User: A glutamate set among histidines, the classic zinc-binding catalytic motif, marks the site on my target, the peptidase M12B domain of snake venom metalloproteinase ACLF.

Target: RYVELVIVADHRMNTKYNGDSDKIRQWVHQIVNTINEIYRPLNIRFALVGLEIWSNQDLITVTSVSHDTLASFGNWRETDLLRRQRHDNAQLLTAIDFDGDTVGLAYVGGMCQLKHSTGVIQDHSAINLLVALTMAHELGHNLGMNHDGNQCHCGANSCVMPSVLSDQPSKLFSDCSKKDYQTFLPVNNPQCILNKP

Starting nanobody: EVQLVESGGGLVQPGGSLTLSCAASGFTLSNYEVAWYRQAPGKKRELVAGVRSNGILIYMDSVKGRFTISRDNAKNSVYLQMNSLRAEDTAVYYCAANYEGGLSWDYWGQGTLVTVSS

Computed backbone of the complex, before any changes:
């Protein structure tokens, strides 16, 4: 399975990195490399086919209410980005601080859909692994994975799909996540990820 | 104002029962995953039970068969029925909600105390 991924860094990300697009690019490449390591056991490869940086201004309204931001990003992806660049999934990386403890949001089972093949990720840590795990988590939701329950095991204290990001994270999907993904494939039939890049 | 408000805590004897309520105001709970957490003195907050917007239920092993979580979207509320209570269930119980597909919780309540003792 292959996912052609676009990452969008919002204006707050540009400001956070002092307009240094090379630093943002390096940060994002490290995130994608980690995501590919996490997803290798599932035989899913992510190809970063675009990085869009909103250096002057945001092209959507980015707010601290994560589901409003996700809806706006999904609408923009459908009406703008998808019309000018072929891709399977888009993720917004933002330096906004979402309300409460929330660090990410994505549509469950949305992979390959026009609006819903999207997620929003807060750049919430100076530790790249934590941001990469957040994006891997939201991509997991797009691929039909639900949050782990207590019966879910990956051989570590924490897996990729817990409800709350762990202080002791791992790069391992639980048996529950693997089952959810295997169920998602025939039920949702995500045609866009069946092609080779 | 967006709020989650827990109620129904109290003192109960071992083997007894309580029903906790979590009511949302200022937003509609139907698109949210809701979970009950608990925290005993000196311990980490732990997941007790959860319900997704599509009705899927989650329980920690130690409460499975004793606790039941339920959702009533018409009342904009989630309930935790606690039966066969034990001393180790003594804790402050919190409800939390996040929009379906979120990582970590958008909203937390202030908590309601459950004490199980003779």
């Amino acid at each position: 399975r292959y996912v052609e991924l676009v990452i969008v860094a919002d204006h707050r990300m540009n400001t956070k990195y002092n307009g240094d697009s090379d630093k943002i690019r390096q940060w994002v490449h490290q995130i994608v490399n980690t995501i590919n390591e996490i997803y290798r056991p599932l035989n899913i490869r992510f190809a970063l086919v675009g990085l869009e940086i909103w250096s002057n201004q945001d092209l959507i309204t980015v707010t601290s209410v994560s589901h409003d931001t996700l809806a706006s990003f999904g609408n923009w992806r459908e009406t703008d980005l998808l019309r000018r660049q072929r891709h399977d999934n888009a993720q917004l990386l933002t330096a906004i601080d979402f309300d409460g403890d929330t660090v990410g949001l994505a549509y469950v089972g949305g992979m390959c859909q026009l609006k819903h093949s999207t997620g929003v990720i807060q750049d919430h840590s100076a530790i790249n692994l934590l941001v990469a795990l957040t994006m891997a988590h939201e991509l997991g939701h797009n691929l039909g994975m639900n949050h782990d329950g207590n019966q879910c095991h990956c051989g570590a204290n924490s897996c990729v799909m817990p409800s709350v990001l762990s202080d002791q994270p791992s790069k391992l999907f639980s048996d529950c996540s693997k089952k959810d993904y295997q169920t998602f494939l025939p039920v949702n039939n995500p045609q866009c990820i069946l092609n080779k890049p | 104002e967006v709020q989650l408000v827990e109620s129904g805590g109290g003192l109960v004897q071992p083997g007894g029962s309580l029903t906790l309520s979590c009511a949302a105001s200022g937003f509609t709970l139907s698109n949210y995953e809701v979970a009950w957490y608990r925290q005993a003195p000196g311990k980490k907050r732990e997941l007790v039970a959860g319900v997704r917007s599509n009705g899927i239920l989650i329980y920690m092993d130690s409460v499975k068969g004793r606790f039941t979580i339920s959702r009533d979207n018409a009342k904009n509320s989630v309930y935790l029925q606690m039966n066969s209570l034990r001393a180790e269930d003594t804790a402050v119980y919190y409800c939390a909600a996040n929009y379906e597909g979120g990582l970590s919780w958008d909203y937390w309540g202030q908590g309601t105390l459950v004490t199980v003792s003779s």

How do they fit together?

Expert: Every structure and every gain or loss in binding here is a computed prediction, unchecked by experiment. Numbering runs sequentially along each chain, without an antibody scheme. The nanobody's CDR3 loop lies along the target's cleft, making backbone hydrogen bonds and nestling its Leu103 among target Val103, Thr134, His137, Val164 and Leu165.

User: What happens with glutamate in place of the nanobody's Ile56 and glutamine in place of Asn98?

Expert: This mutant is predicted to stabilize the complex greatly and becomes the template, the design that further mutations build on. In CDR3, Asn98 only grazes target His147, whereas the longer Gln98 hydrogen-bonds to the backbone of target Ser163. Binder Gly102 also gains backbone bonds to target His137 and His141. Position 56, in CDR2, makes no lasting contact either way, so glutamine seems the likelier contributor, though neither mutation is tested alone.

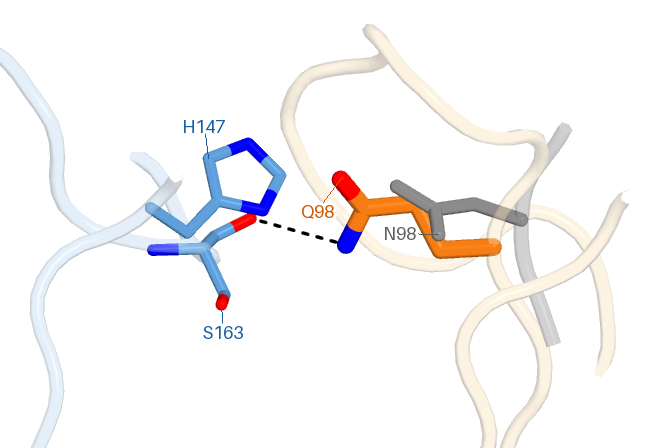
Glutamine in place of Asn98 near target His147 and Ser163, with the old side chain gray, the new one orange and target residues blue. Here and below, any dashes link polar atoms that lie close in one sampled model; the text follows the consensus of the predictions, so the two can differ.

User: And tryptophan in place of Glu100?

Expert: That is predicted to destabilize the complex severely. Glu100, in CDR3, merely brushes target Leu105, Ala106 and Val108, and the mutant has no reliable modelled position. The large indole may not fit there.

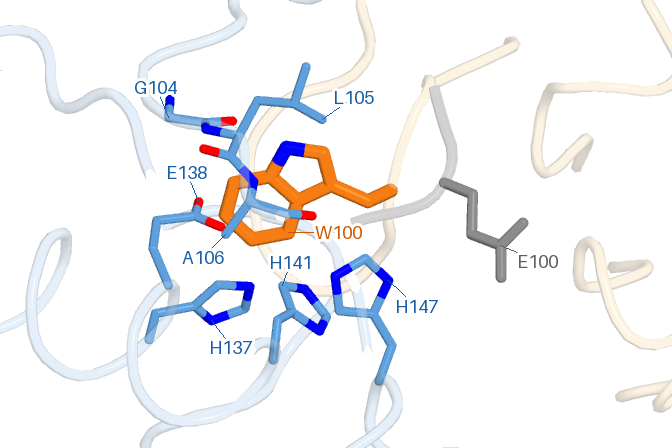
Tryptophan in place of Glu100, overlaid on the template's pose near target Leu105, Ala106 and His141.

User: What about proline in place of Tyr99 with serine in place of Gly102?

Expert: The pair is predicted to destabilize the complex greatly. In the template's CDR3, Tyr99 rests against target His67 and Leu105, while the Gly102 backbone bonds to target His137, His141 and His147. The mutant cannot be placed with confidence. Either mutation could restrict the loop's shape.

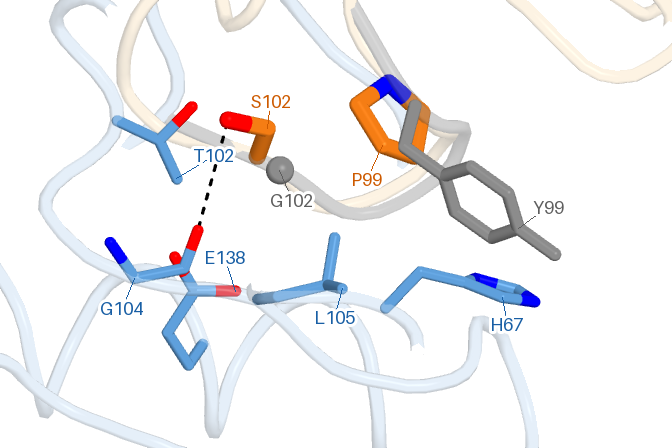
Proline in place of Tyr99 and serine in place of Gly102, with target His67, Leu105 and Glu138.

User: Serine in place of Gly101, plus lysine in place of Leu103?

Expert: A large destabilization is predicted. The template's Gly101 pairs backbone to backbone with target Ala106, as its Leu103 does with target Val103 and Gly104. No dependable pose emerges for the mutant. A charge in leucine's mostly nonpolar pocket is plausibly costly, but the serine may also matter.

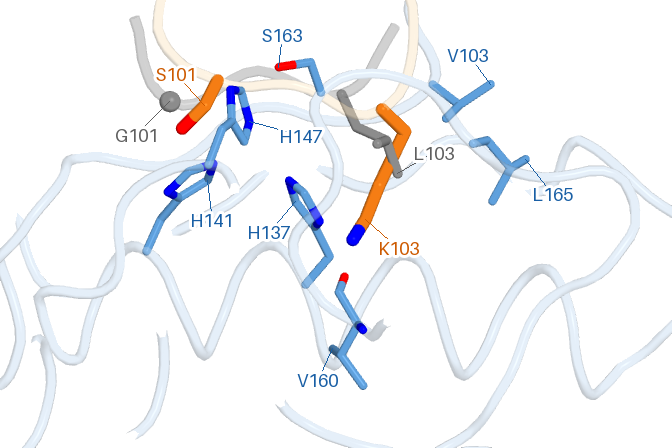
Serine in place of Gly101 and lysine in place of Leu103, overlaid on the template's pose near target Val103, His137 and Leu165.

User: Suppose serine in place of Gly101 comes with alanine in place of Ser104?

Expert: This too is predicted to destabilize the complex sharply. Binder Ser104 normally touches target Asp101 and bonds to the backbones of target Ser163 and Leu165, but the mutant's contacts are uncertain. Sharing Ser101 with the previous mutant casts suspicion on that residue without isolating it.

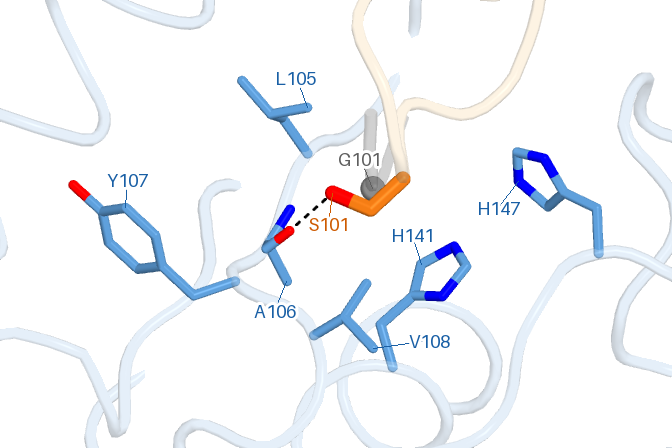
Serine in place of Gly101, near target Ala106, Val108 and His141.

User: How about glutamine in place of Gly102 and isoleucine in place of Leu103?

Expert: Together they are predicted to destabilize the complex greatly. They alter the CDR3 segment that meets the target's histidines and fills its pocket, and no trustworthy pose results. Added bulk at 102 or branching at 103 could be responsible.

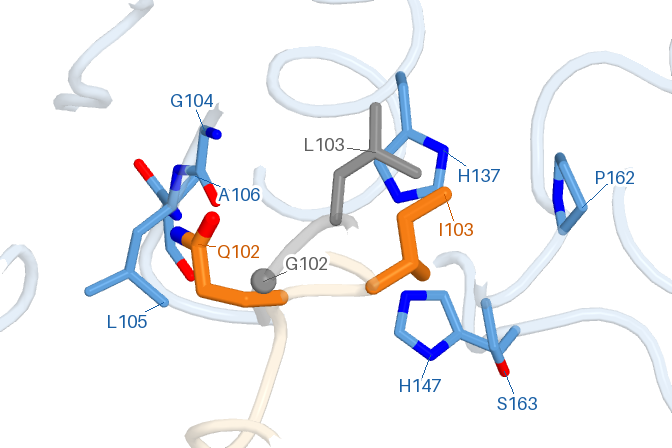
Glutamine in place of Gly102 and isoleucine in place of Leu103, overlaid on the template's pose near target Gly104, His137 and His147.

User: And serine in place of Gly102 alone?

Expert: Even that is predicted to destabilize the complex severely. The mutant's placement is unresolved, but glycine brings the binder's backbone right up to the target's histidines, suggesting little room for a side chain. That would also fit both double mutants involving this position.

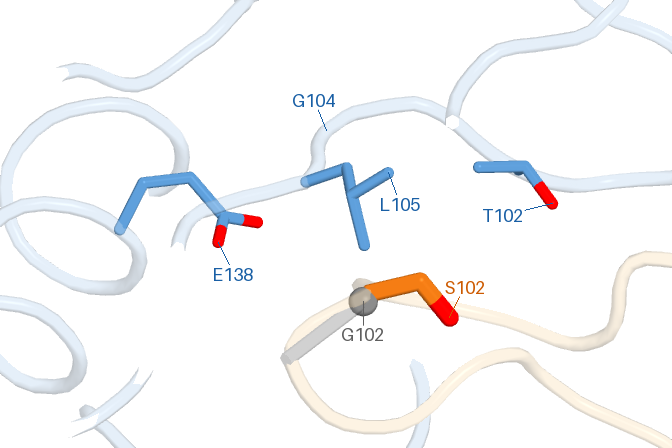
Serine in place of Gly102, beside target Gly104, Leu105 and Glu138.

User: What does glycine in place of Ser104 do?

Expert: It is predicted to stabilize the complex, and this mutant becomes the template. Binder Gly104 keeps the backbone bond to target Ser163 and adds one to target Thr102, giving up serine's contacts with target Asp101 and Leu165. Elsewhere, binder Glu33 loses a bond to target Ser163, and binder Gly102 loses those to target His137 and His141. The contacts alone don't explain the gain; perhaps glycine lets the loop settle with less strain.

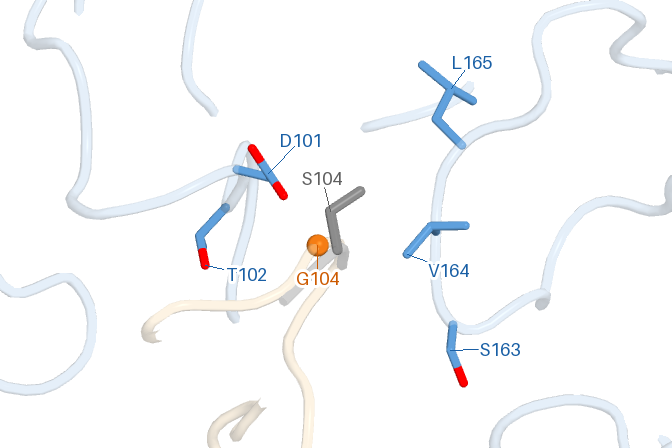
Glycine in place of Ser104, with target Asp101, Thr102, Ser163 and Leu165.

User: Arginine in place of Gly101, with serine in place of Trp105?

Expert: These are predicted to destabilize the complex greatly. Arg101 leans on target Val108 and His141, and the backbone bond to target Ala106 disappears. Ser105 bonds through its backbone to target Asp101 and Thr102 but lacks tryptophan's nonpolar contact with target Val164. Either loss could contribute.

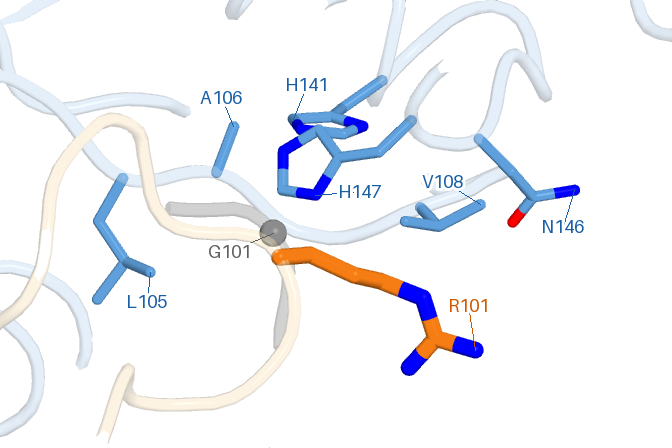
Arginine in place of Gly101, near target Ala106, Val108 and His141.

User: In CDR1, what about threonine in place of Glu33?

Expert: Predicted stability is essentially unchanged, so the template stays. The shorter threonine loses glutamate's hydrogen bond to target His147, while binder Tyr32 gains one to target His67. The glutamate's bond seems dispensable, or else compensated.

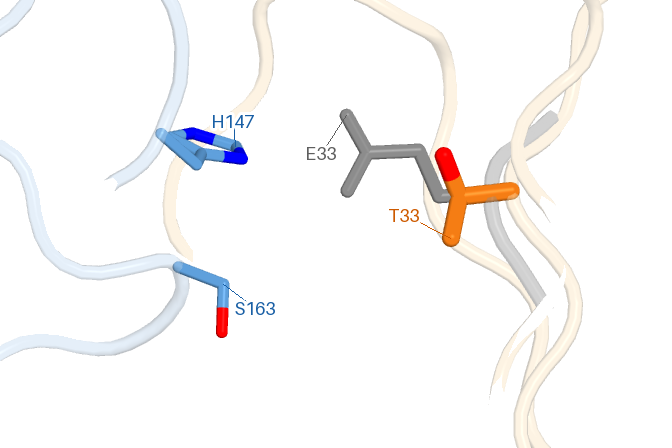
Threonine in place of Glu33, with target His147 and Ser163.

User: And alanine in place of Gly101?

Expert: That single methyl group is predicted to destabilize the complex. Ala101 touches and bonds to target His141 instead of pairing with target Ala106, and binder Glu33 and Gln98 lose their bonds to target His147. Even a small side chain appears to shift the loop away from the target's strand.

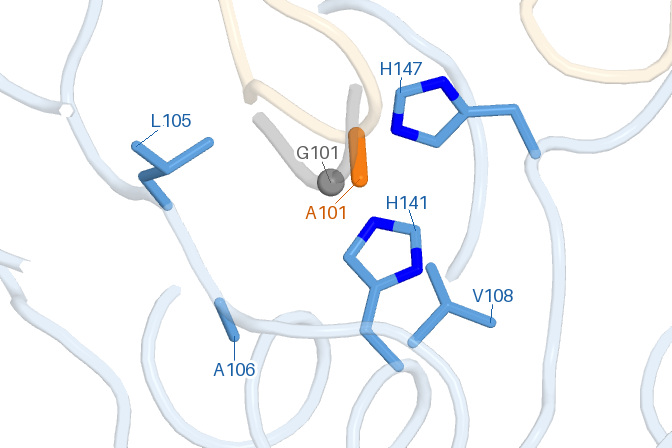
Alanine in place of Gly101, near target Ala106, His141 and His147.

User: How does threonine in place of Tyr99 fare?

Expert: It is predicted to destabilize the complex. Thr99 still meets target Leu105 but no longer reaches target His67. Tyrosine's broad ring probably spans a surface that threonine cannot cover.

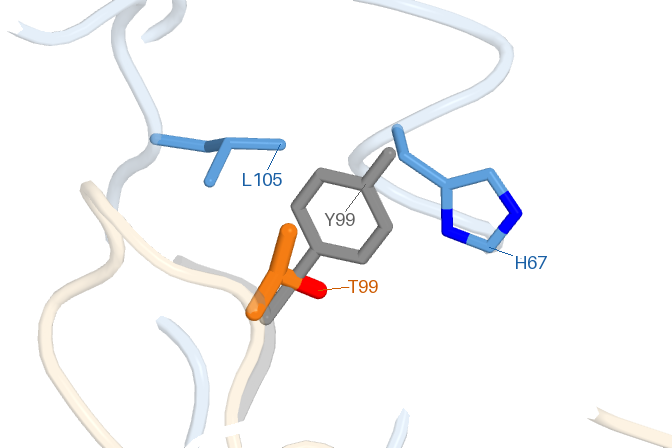
Threonine in place of Tyr99, with target His67 and Leu105.

User: Valine in place of Gly101?

Expert: The prediction is a strongly destabilized complex. Val101 lies against target Val108 and His141 and forfeits the bond to target Ala106. Binder Gly102 also loses its bond to target His147, and binder Leu103 parts from target Leu165. The branched side chain seems to displace the loop more than alanine does.

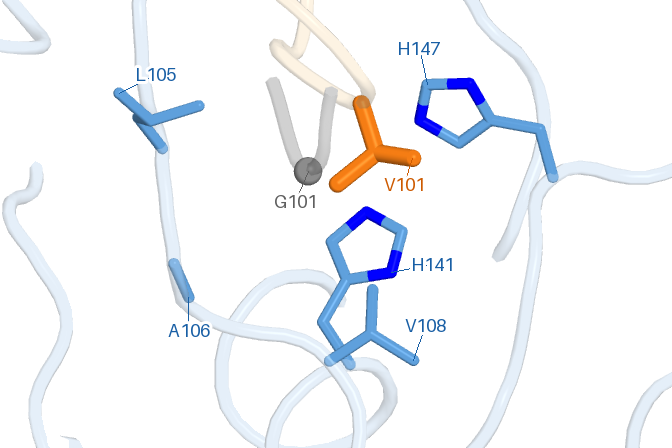
Valine in place of Gly101, beside target Ala106, Val108 and His141.

User: What of arginine in place of Glu33 with isoleucine in place of Leu103?

Expert: This mutant is predicted to destabilize the complex greatly. Arg33 still bonds to target His147 and now lies against it, while binder Arg52 loses that packing. Ile103 keeps the backbone pairing but trades contact with target Thr134 for target Gly104. Shallower pocket filling or repulsion between the arginines might be to blame, but the effects cannot be separated.

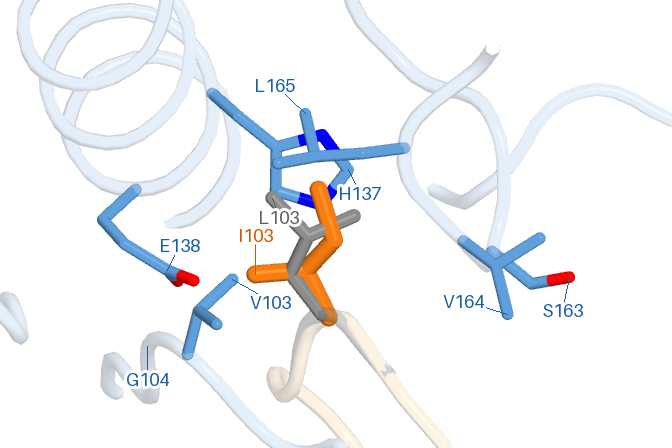
Isoleucine in place of Leu103, among target Val103, Gly104, His137, Val164 and Leu165.

User: Alanine in place of Glu56, together with leucine in place of Gly101?

Expert: They are predicted to destabilize the complex severely. Position 56 gives up only a glancing contact with target Gln151. Leu101 presses against target Val108, His141 and His147 and loses the pairing with target Ala106. Its resemblance to the valine mutant makes leucine the likelier cause.

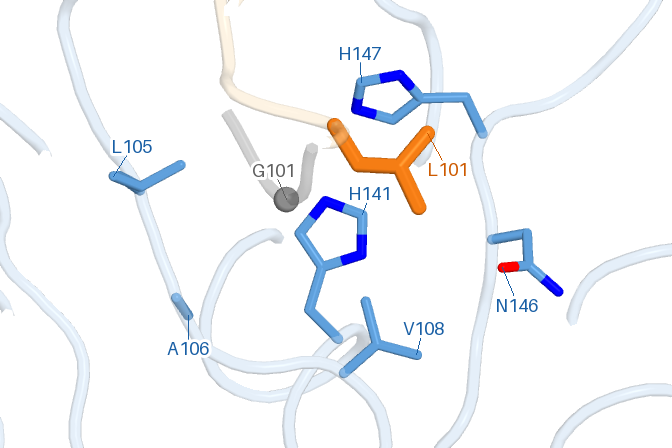
Leucine in place of Gly101, near target Ala106, Val108, His141 and His147.

User: In CDR2, what does threonine in place of Tyr59 do?

Expert: It is predicted to leave stability about the same and is not carried forward. Both residues bond to target Asn150 through their backbone, which presumably makes the ring unnecessary.

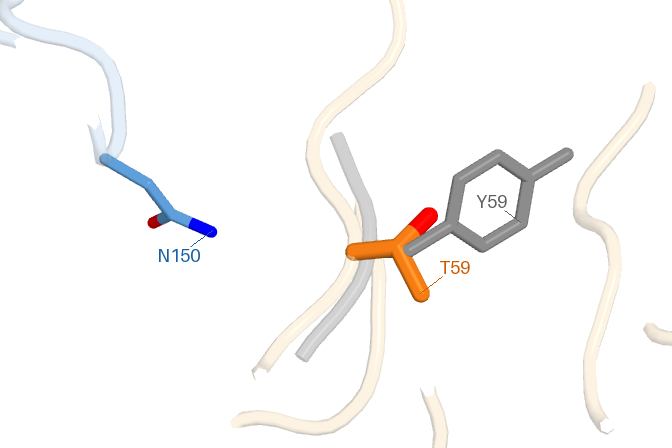
Threonine in place of Tyr59, beside target Asn150.

User: And isoleucine in place of Tyr59?

Expert: Again, no appreciable change in stability is predicted, and the template stands. The backbone bond to target Asn150 survives with this nonpolar side chain too. Binder Glu33 gains a bond to target Ser163 without evident benefit.

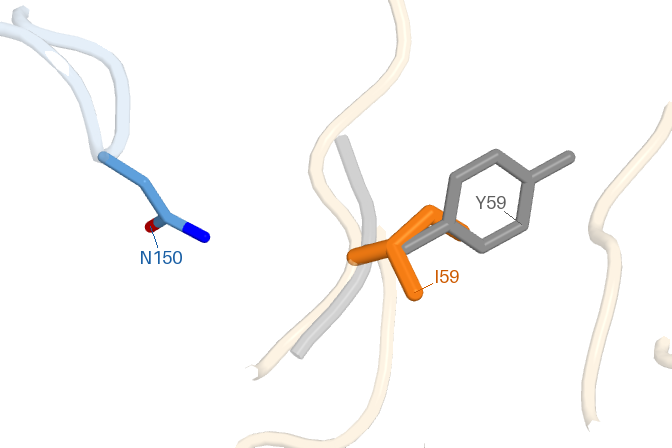
Isoleucine in place of Tyr59, beside target Asn150.

User: Which design comes out best overall?

Expert: The one with glutamate in place of Ile56, glutamine in place of Asn98 and glycine in place of Ser104. Together these are predicted to stabilize the complex greatly relative to the start, with a confidently modelled interface.

Its sequence: EVQLVESGGGLVQPGGSLTLSCAASGFTLSNYEVAWYRQAPGKKRELVAGVRSNGELIYMDSVKGRFTISRDNAKNSVYLQMNSLRAEDTAVYYCAAQYEGGLGWDYWGQGTLVTVSS

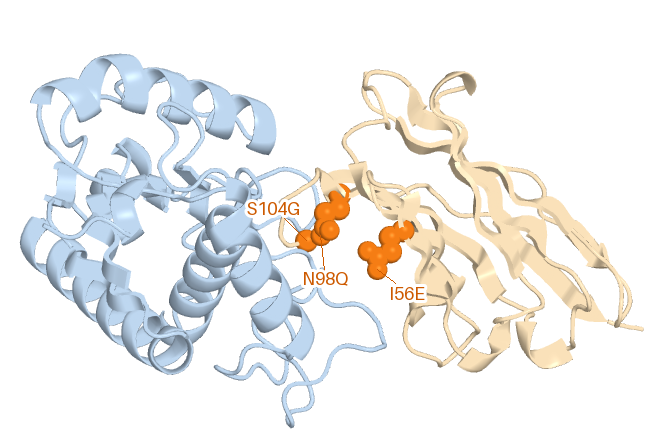
The whole final complex, with the target pale blue, the binder pale orange and side chains that differ from the start as orange spheres.

User: So what does this target want from a binder?

Expert: The predictions favor a CDR3 whose backbone fits closely into the cleft, with glycine at 101 to pair with target Ala106, at 102 to approach target His147, and at 104 between target Thr102 and Ser163. Around these, binder Leu103 fills the nonpolar pocket, Tyr99 spans target His67 and Leu105, and Trp105 covers target Val164, although the leucine and tryptophan are never varied alone. Polar support comes from binder Gln98 reaching target His147 and Ser163, binder Asp106 reaching target Thr102, and binder Arg52 reaching the backbone of target His147 and Asp148.

In the models, the binder tolerates threonine at 33 and threonine or isoleucine at 59. The predictions argue against side chains at 101 or 102, tryptophan's bulk at 100, a small residue at 99 and, less certainly, lysine or isoleucine at 103.